Researcher: The target is a MoaD/ThiS family protein from Planctomycetota, and the binder is an antibody Fv. Residues are numbered sequentially along each chain.

Target sequence: MVFRVLIFGSLAHELSCASIAVDVPDNASVRDVNEALAASHPHKATFFRGARLAVNHSFRSADALLRAGDEIALVELVGGG

Starting antibody, heavy and light chains: VH: QVQLVQSGAEVKKPGSSVKVSCKASGGTISRLGISWVRQAPGQGLEWMGWILSTYGIVNYAQKFQGRVIITADESSNTAYMELNSLKSEDTAVYYCAKSMDLEKLGSPDHPDNGMDIWGQGTMVTVSS VL: DIVLTQTPLSLPVSLGDQASISCRSSQSLVNSDGNNLLHWYLQKPGQSPKLLIYKASNRFSGVPDRFSGSGSGTDFTLKISRVEAEDLGVYFCSQNLNYPMFTFGAGTKLELK

Predicted starting complex, target first:
Amino acid sequence: MVFRVLIFGSLAHELSCASIAVDVPDNASVRDVNEALAASHPHKATFFRGARLAVNHSFRSADALLRAGDEIALVELVGGG
Amino acid sequence: QVQLVQSGAEVKKPGSSVKVSCKASGGTISRLGISWVRQAPGQGLEWMGWILSTYGIVNYAQKFQGRVIITADESSNTAYMELNSLKSEDTAVYYCAKSMDLEKLGSPDHPDNGMDIWGQGTMVTVSS
Amino acid sequence: DIVLTQTPLSLPVSLGDQASISCRSSQSLVNSDGNNLLHWYLQKPGQSPKLLIYKASNRFSGVPDRFSGSGSGTDFTLKISRVEAEDLGVYFCSQNLNYPMFTFGAGTKLELK
Repeated sequence: MVFRVLIFGSLAHELSCASIAVDVPDNASVRDVNEALAASHPHKATFFRGARLAVNHSFRSADALLRAGDEIALVELVGGG
Repeated sequence: QVQLVQSGAEVKKPGSSVKVSCKASGGTISRLGISWVRQAPGQGLEWMGWILSTYGIVNYAQKFQGRVIITADESSNTAYMELNSLKSEDTAVYYCAKSMDLEKLGSPDHPDNGMDIWGQGTMVTVSS
Repeated sequence: DIVLTQTPLSLPVSLGDQASISCRSSQSLVNSDGNNLLHWYLQKPGQSPKLLIYKASNRFSGVPDRFSGSGSGTDFTLKISRVEAEDLGVYFCSQNLNYPMFTFGAGTKLELK
């Protein structure tokens, strides 16, 4: 499954993009998205592993399973992690 | 198809405020990133700020920080830009434009970083 | 701040001519994905701007194939292979490397000789 993770604020400014594409296994969890972000951006790996992700506008547990078409956004910034 | 329709032209005195509306159709305002861009007569384009209300995001260009307020009202499907403490140099056409569409993110026809749909513009004249 | 410099500022043409418009950036517009965050708009007289080209070279939906964009990094070009009357107006380049903020070039007026 491919998700485009929406990003905002200083992260969007730093990376000069509105979203980051990540490829995760079918039946991936929210945690798997955090790890995919970290793997694709090694210089920010600690940040991405600690980031809070919203799925369909709600925070979910790191173990929550994702479905194709879910809308994923990184809405918490540095220090919240 | 998303369309953006703006409120009519306004004539204002220096020191007053203006609030321009931008009503969406063919889409839901909370699902759209709406940017505001102005153009003084015979001059270029200047980005003022934007809103993506689904995520509670509002950002302003530094030049307008403290004078501009950008909001959205989901019940009327309308975004607003309010510019306070008007000066003659604020005389311009004010545009709203779609700079993000959460329903079309990653689509070949939705450039994540471009402004693909524009309102018709609202002329604001500031004169004594 | 990222400055976009367009040349020429005025481009007189005859219908059927090829037209070429340059946009130069004060710094590279390549983002972390390798995309060039440079876009082209046409503003016809009395109208709002319309997106023509996004990310340097991608034609927006409904834009005729006589429009093409090229370039990378700091130097970008918009070409019109055969100018038609409907192409007359002001062309702007724009960038948003410091997302979500946009800046614009000063414009190039494409006009009849």

The structures and binding effects discussed here are computed, not measured; they are plausible, but remain predictions. What happens with three edits together: heavy leucine 102 to phenylalanine, heavy leucine 105 to tyrosine and light leucine 97 to isoleucine?

Modeller: The modelled interface deteriorates badly, so the starting antibody remains the working design. There, heavy Leu102 packs against target Leu6, and heavy Leu105 against target Arg4 and Leu6. Light Leu97 packs on target Ser16 and hydrogen-bonds to it through its own backbone. The mutant's placement is too uncertain to show which contacts survive, and the three edits can't be separated.

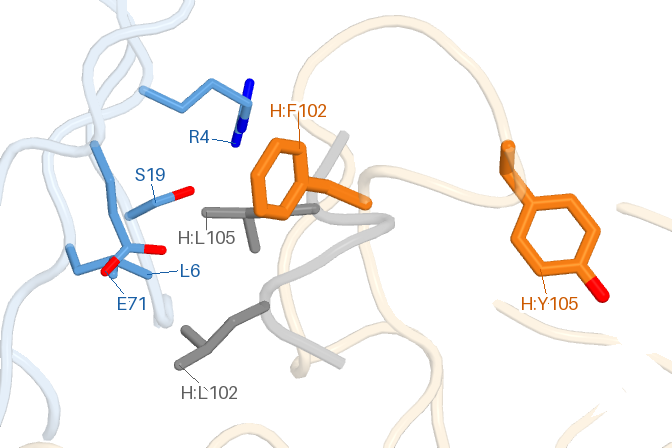
Heavy Leu102 to Phe and Leu105 to Tyr, laid onto the earlier pose, with the old side chains gray, the new ones orange and target residues Arg4, Leu6, Ser19 and Glu71 blue. Throughout, dashed lines are the polar contacts of just the one model drawn; the discussion ignores those that don't recur across predictions.

Researcher: Take heavy position 105 alone, then: leucine 105 to proline.

Modeller: This mutant is a poorer predicted binder, by a plain margin, and is set aside. Leu105 offers a flexible, greasy side chain to target Arg4 and Leu6. Proline is smaller and stiffens the backbone, which may cost the loop some of that packing. The mutant's pose is not reliable enough to confirm it.

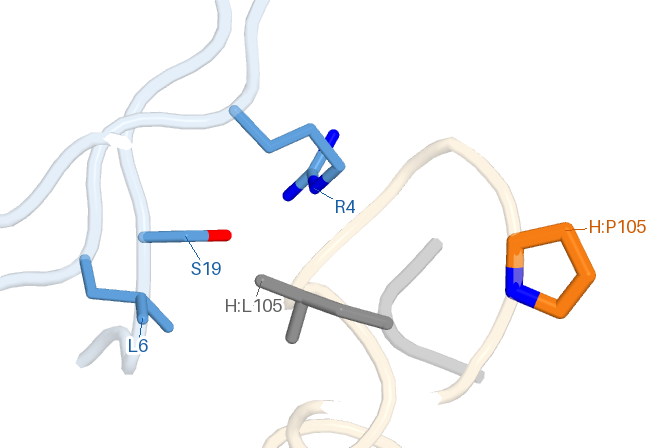
Heavy Leu105 to Pro, laid onto the earlier pose, near target residues Arg4, Leu6 and Ser19.

Researcher: Next, three edits spread over both chains: heavy isoleucine 57 to valine, light serine 32 to glycine and light tyrosine 99 to phenylalanine.

Modeller: Predicted affinity is plainly lower, and the working design stays unchanged. Heavy Ile57 packs on target Phe8, and light Tyr99 on target Ala18. Light Ser32 pairs with target Leu15 backbone to backbone, and its side chain adds a hydrogen bond to the same backbone. Glycine has no side chain to make that second bond, a possible part of the loss, but the trial doesn't isolate it and the new contacts are unclear.

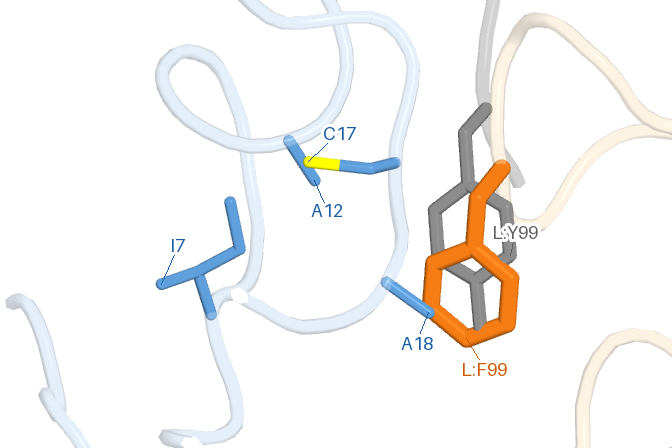
Light Tyr99 to Phe, with target residues Ile7, Ala12, Cys17 and Ala18.

Researcher: And heavy tyrosine 55 to phenylalanine, with light asparagine 31 to glutamine and light asparagine 98 to arginine?

Modeller: By the model, this mutant is far less likely to bind, and none of its edits is kept. Heavy Tyr55 sits amid target Leu6, Phe8, His57, Glu71 and Ala73, and hydrogen-bonds to Glu71. Phenylalanine keeps the ring but lacks the hydroxyl, so losing that bond may contribute. Light Asn31 bonds through its side chain to the backbone of target Ser16, while light Asn98 packs on target His13. Without a dependable pose, the damage can't be assigned to any one edit.

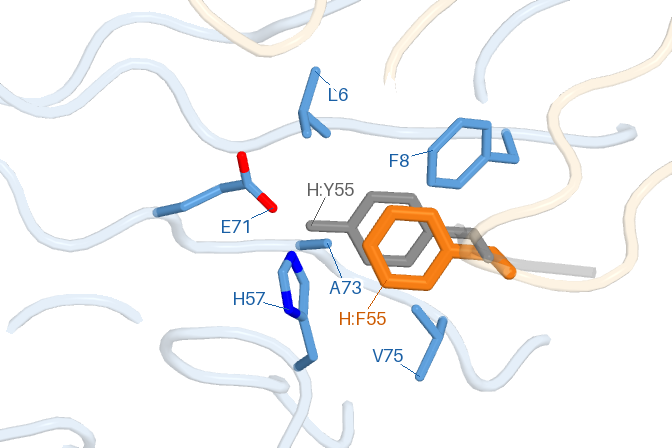
Heavy Tyr55 to Phe, laid onto the earlier pose, among target residues Leu6, Phe8, His57, Glu71, Ala73 and Val75.

Researcher: What about a charge at heavy position 102, leucine 102 to arginine?

Modeller: The modelled interaction gets much weaker, so leucine stays. Leu102 packs on target Leu6, one greasy side chain against another. Arginine is long and charged, and probably a poor substitute beside that leucine. Where it would settle remains uncertain.

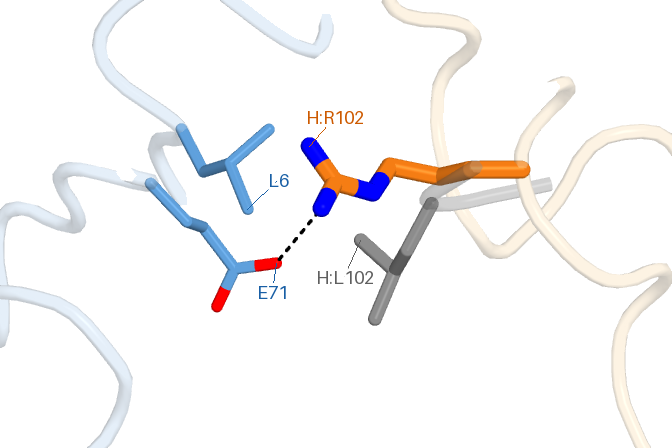
Heavy Leu102 to Arg, with target residues Leu6 and Glu71.

Researcher: On the light chain, consider asparagine 31 to tyrosine.

Modeller: The interface deteriorates sharply in the prediction, and the edit is dropped. Asn31 is compact and polar: it packs on target Ser16 and its side chain hydrogen-bonds to that residue's backbone. Tyrosine is much bulkier, so it may not fit the same space. The model doesn't settle on a new arrangement.

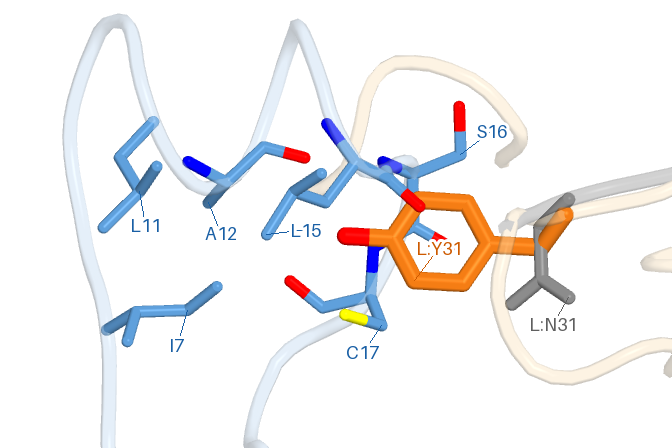
Light Asn31 to Tyr, laid onto the earlier pose, near target residues Ile7, Leu11, Ala12, Leu15, Ser16 and Cys17.

Researcher: Light leucine 37 also lies near Ser16. How does leucine 37 to arginine fare?

Modeller: It is a much poorer predicted binder, and the working design still carries leucine. Leu37 packs on target Ser16. Arginine is longer and brings a positive charge, which probably suits this small contact badly, though its new position can't be read with confidence.

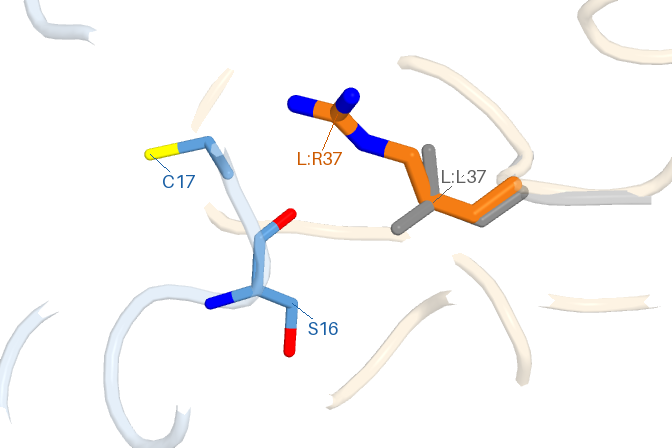
Light Leu37 to Arg, laid onto the earlier pose, with target residues Ser16 and Cys17.

Researcher: Now a residue with no side chain, in the third heavy-chain loop: heavy glycine 106 to tyrosine.

Modeller: Predicted affinity is far higher, and this mutant becomes the working design. Gly106 has only a marginal contact with target Arg4. Tyr106 packs on target Phe3, Arg4 and Gly69, and its side chain hydrogen-bonds to the backbones of Arg4 and Asp70. A large aromatic ring with a polar hydroxyl can both pack and hydrogen-bond, which likely explains much of the gain. Light Tyr99 also picks up packing on target Ser16 and Cys17.

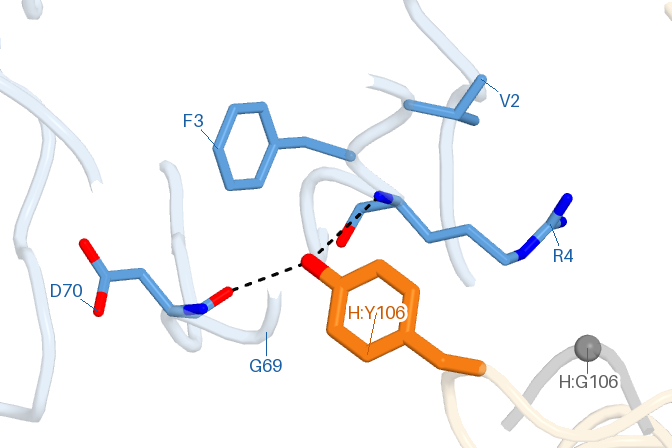
Heavy Gly106 to Tyr, with the old binder laid onto the new pose, beside target residues Val2, Phe3, Arg4, Gly69 and Asp70.

Researcher: With Tyr106 in place, does heavy leucine 105 to tyrosine work on its own?

Modeller: No, the mutant is far less likely to bind, by the model, and Leu105 is retained. In the working design that leucine packs on target Arg4, Leu6 and Glu71; Tyr105 keeps only Leu6. Nearby, heavy Tyr106 gains packing on Glu71 and light Asp33 forms a salt bridge with Arg4. Against that, heavy His110 loses Arg4, heavy Asp112 loses Ala18 and light Leu37 loses Ser16. The larger side chain may be forcing its neighbours to shift.

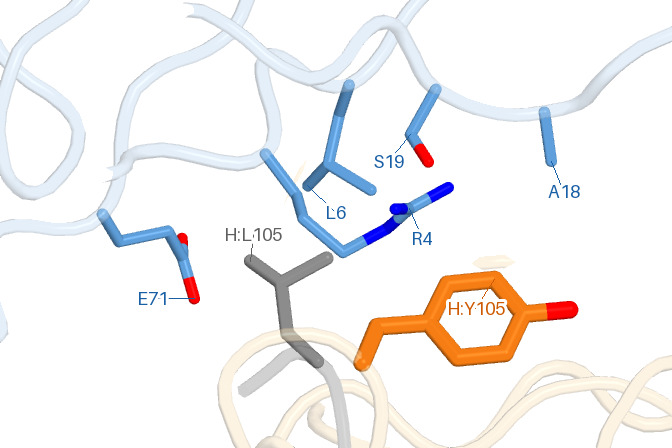
Heavy Leu105 to Tyr, with target residues Arg4, Leu6, Ala18, Ser19 and Glu71.

Researcher: Would a ring without the hydroxyl do better there: heavy leucine 105 to phenylalanine?

Modeller: This edit also weakens the modelled interaction greatly, and it goes no further. Phenylalanine is greasy like leucine, so lost greasiness can't be the explanation. Its bulky, flat ring may simply fit poorly against Arg4, Leu6 and Glu71, which would suit the tyrosine result too. The predicted pose is too unsure to test that.

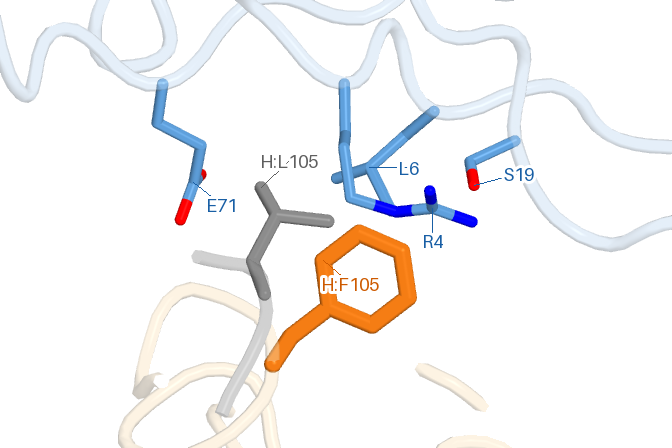
Heavy Leu105 to Phe, with target residues Arg4, Leu6, Ser19 and Glu71.

Researcher: Back to light position 37, this time with an uncharged replacement: leucine 37 to phenylalanine.

Modeller: Predicted affinity drops heavily, and leucine keeps its place. Leu37 packs on target Ser16, whereas Phe37 holds no stable contact with the target. Light Asn31 loses both its packing on Ser16 and its hydrogen bond to that backbone, and light Ser32 loses its side-chain bond to the backbone of Leu15. Phenylalanine and arginine are both larger than leucine, so size may be a shared problem here.

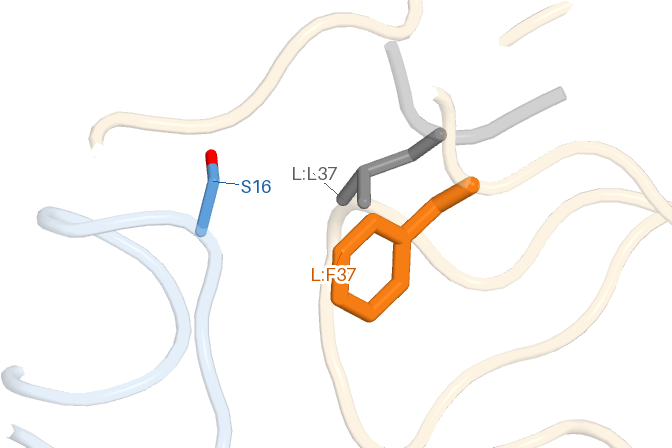
Light Leu37 to Phe, with target residue Ser16.

Researcher: Try light leucine 97 to methionine.

Modeller: The modelled interface improves plainly, and methionine joins the working design. The listed contacts are the same before and after: residue 97 packs on target Ser16 and hydrogen-bonds to it through its own backbone. Methionine is a slimmer, more flexible greasy side chain, which may help it settle, but the contacts themselves don't explain the gain.

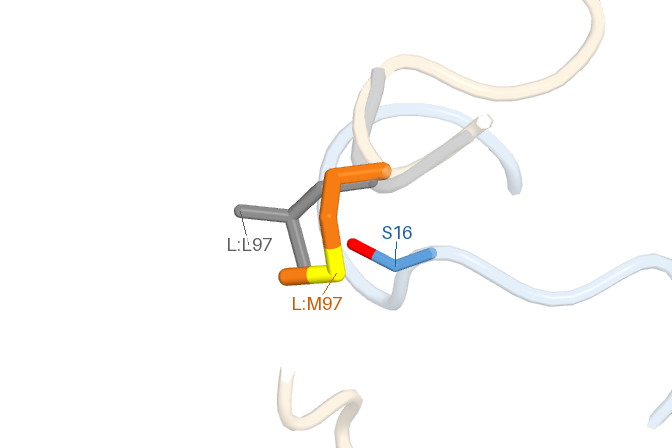
Light Leu97 to Met, with target residue Ser16.

Researcher: What does light tyrosine 99 to arginine do?

Modeller: Nothing much changes: the mutant is predicted to bind about as well as the working design, which therefore keeps tyrosine. Both side chains pack on target Ala12, Ser16, Cys17 and Ala18. Each is long enough to cover this patch of small residues, which may be why the swap is tolerated.

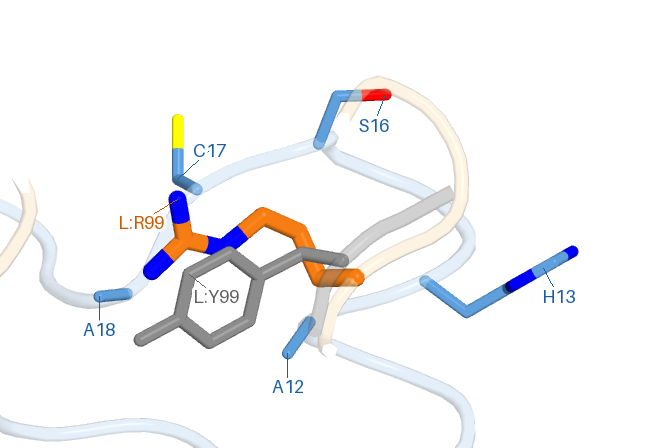
Light Tyr99 to Arg, with target residues Ala12, His13, Ser16, Cys17 and Ala18.

Researcher: Three edits together again: heavy threonine 54 to serine, heavy isoleucine 57 to valine and light asparagine 98 to glycine.

Modeller: The trio is a plainly better predicted binder, and all three edits are carried forward. Oddly, the contacts shrink. Thr54 packs on target His57, but Ser54 scarcely meets it; Asn98 packs on and hydrogen-bonds to target His13, while Gly98 has almost no contact. Val57 still packs on target Phe8, as Ile57 does. The contacts don't account for the improvement, and no single edit can claim it.

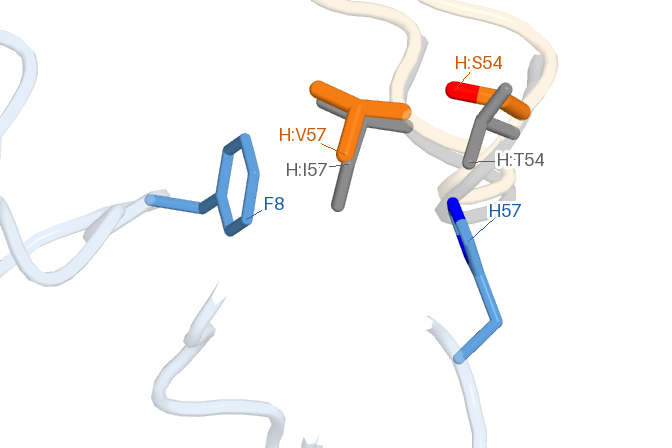
Heavy Thr54 to Ser and Ile57 to Val, with target residues Phe8 and His57.

Researcher: In this new background, does light methionine 97 to leucine matter?

Modeller: It does: the modelled interaction becomes plainly weaker, so methionine stays. Packing on target Ser16 and the backbone hydrogen bond are again present in both versions. The preference for methionine thus holds in two backgrounds, though the listed contacts don't reveal its cause.

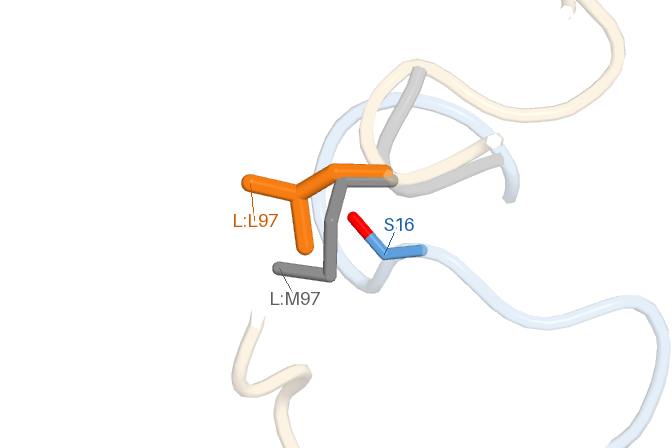
Light Met97 to Leu, with target residue Ser16.

Researcher: Which design is best overall, and what does it teach about this target?

Modeller: The best is the working design as it now stands, with heavy Ser54, Val57 and Tyr106 and light Met97 and Gly98. It is a far better predicted binder than the starting antibody.

Final antibody, heavy and light chains: VH: QVQLVQSGAEVKKPGSSVKVSCKASGGTISRLGISWVRQAPGQGLEWMGWILSSYGVVNYAQKFQGRVIITADESSNTAYMELNSLKSEDTAVYYCAKSMDLEKLYSPDHPDNGMDIWGQGTMVTVSS VL: DIVLTQTPLSLPVSLGDQASISCRSSQSLVNSDGNNLLHWYLQKPGQSPKLLIYKASNRFSGVPDRFSGSGSGTDFTLKISRVEAEDLGVYFCSQNMGYPMFTFGAGTKLELK

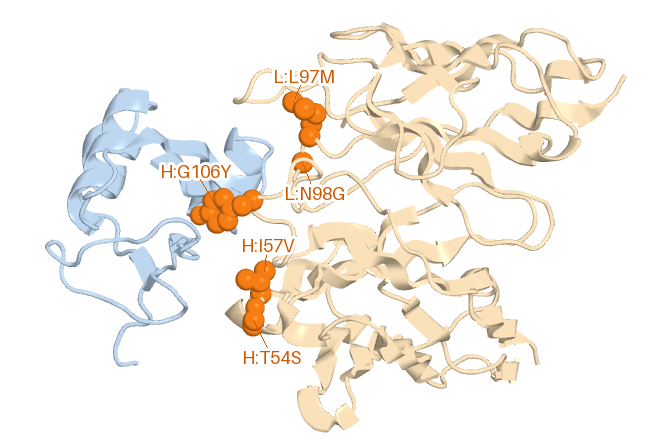
The whole final complex, with the target pale blue, the binder pale orange and the side chains that differ from the start shown as orange spheres.

Researcher: So what does this target want from a binder?

Modeller: The predictions favor a large aromatic side chain with a hydroxyl at heavy 106, where tyrosine reaches Phe3, Arg4, Gly69 and Asp70. Beside it, heavy 105 favors leucine; proline, phenylalanine and tyrosine all fare worse. Heavy 102 also favors leucine against Leu6, and arginine is best avoided.

Around target Ser16, the light chain favors compact asparagine at 31 over tyrosine, leucine at 37 over arginine or phenylalanine, and methionine at 97 over leucine. Light 99 accepts tyrosine or arginine equally.

Other lessons are less certain. Heavy Tyr55 and light Ser32 make sensible polar contacts worth keeping, but their replacements were only tried alongside other edits. Heavy Val57 appears in one losing trio and one winning trio, so its own effect is unknown. Heavy Ser54 and light Gly98 are favored only as part of that winning set. They are also a reminder that more contacts need not mean higher predicted affinity.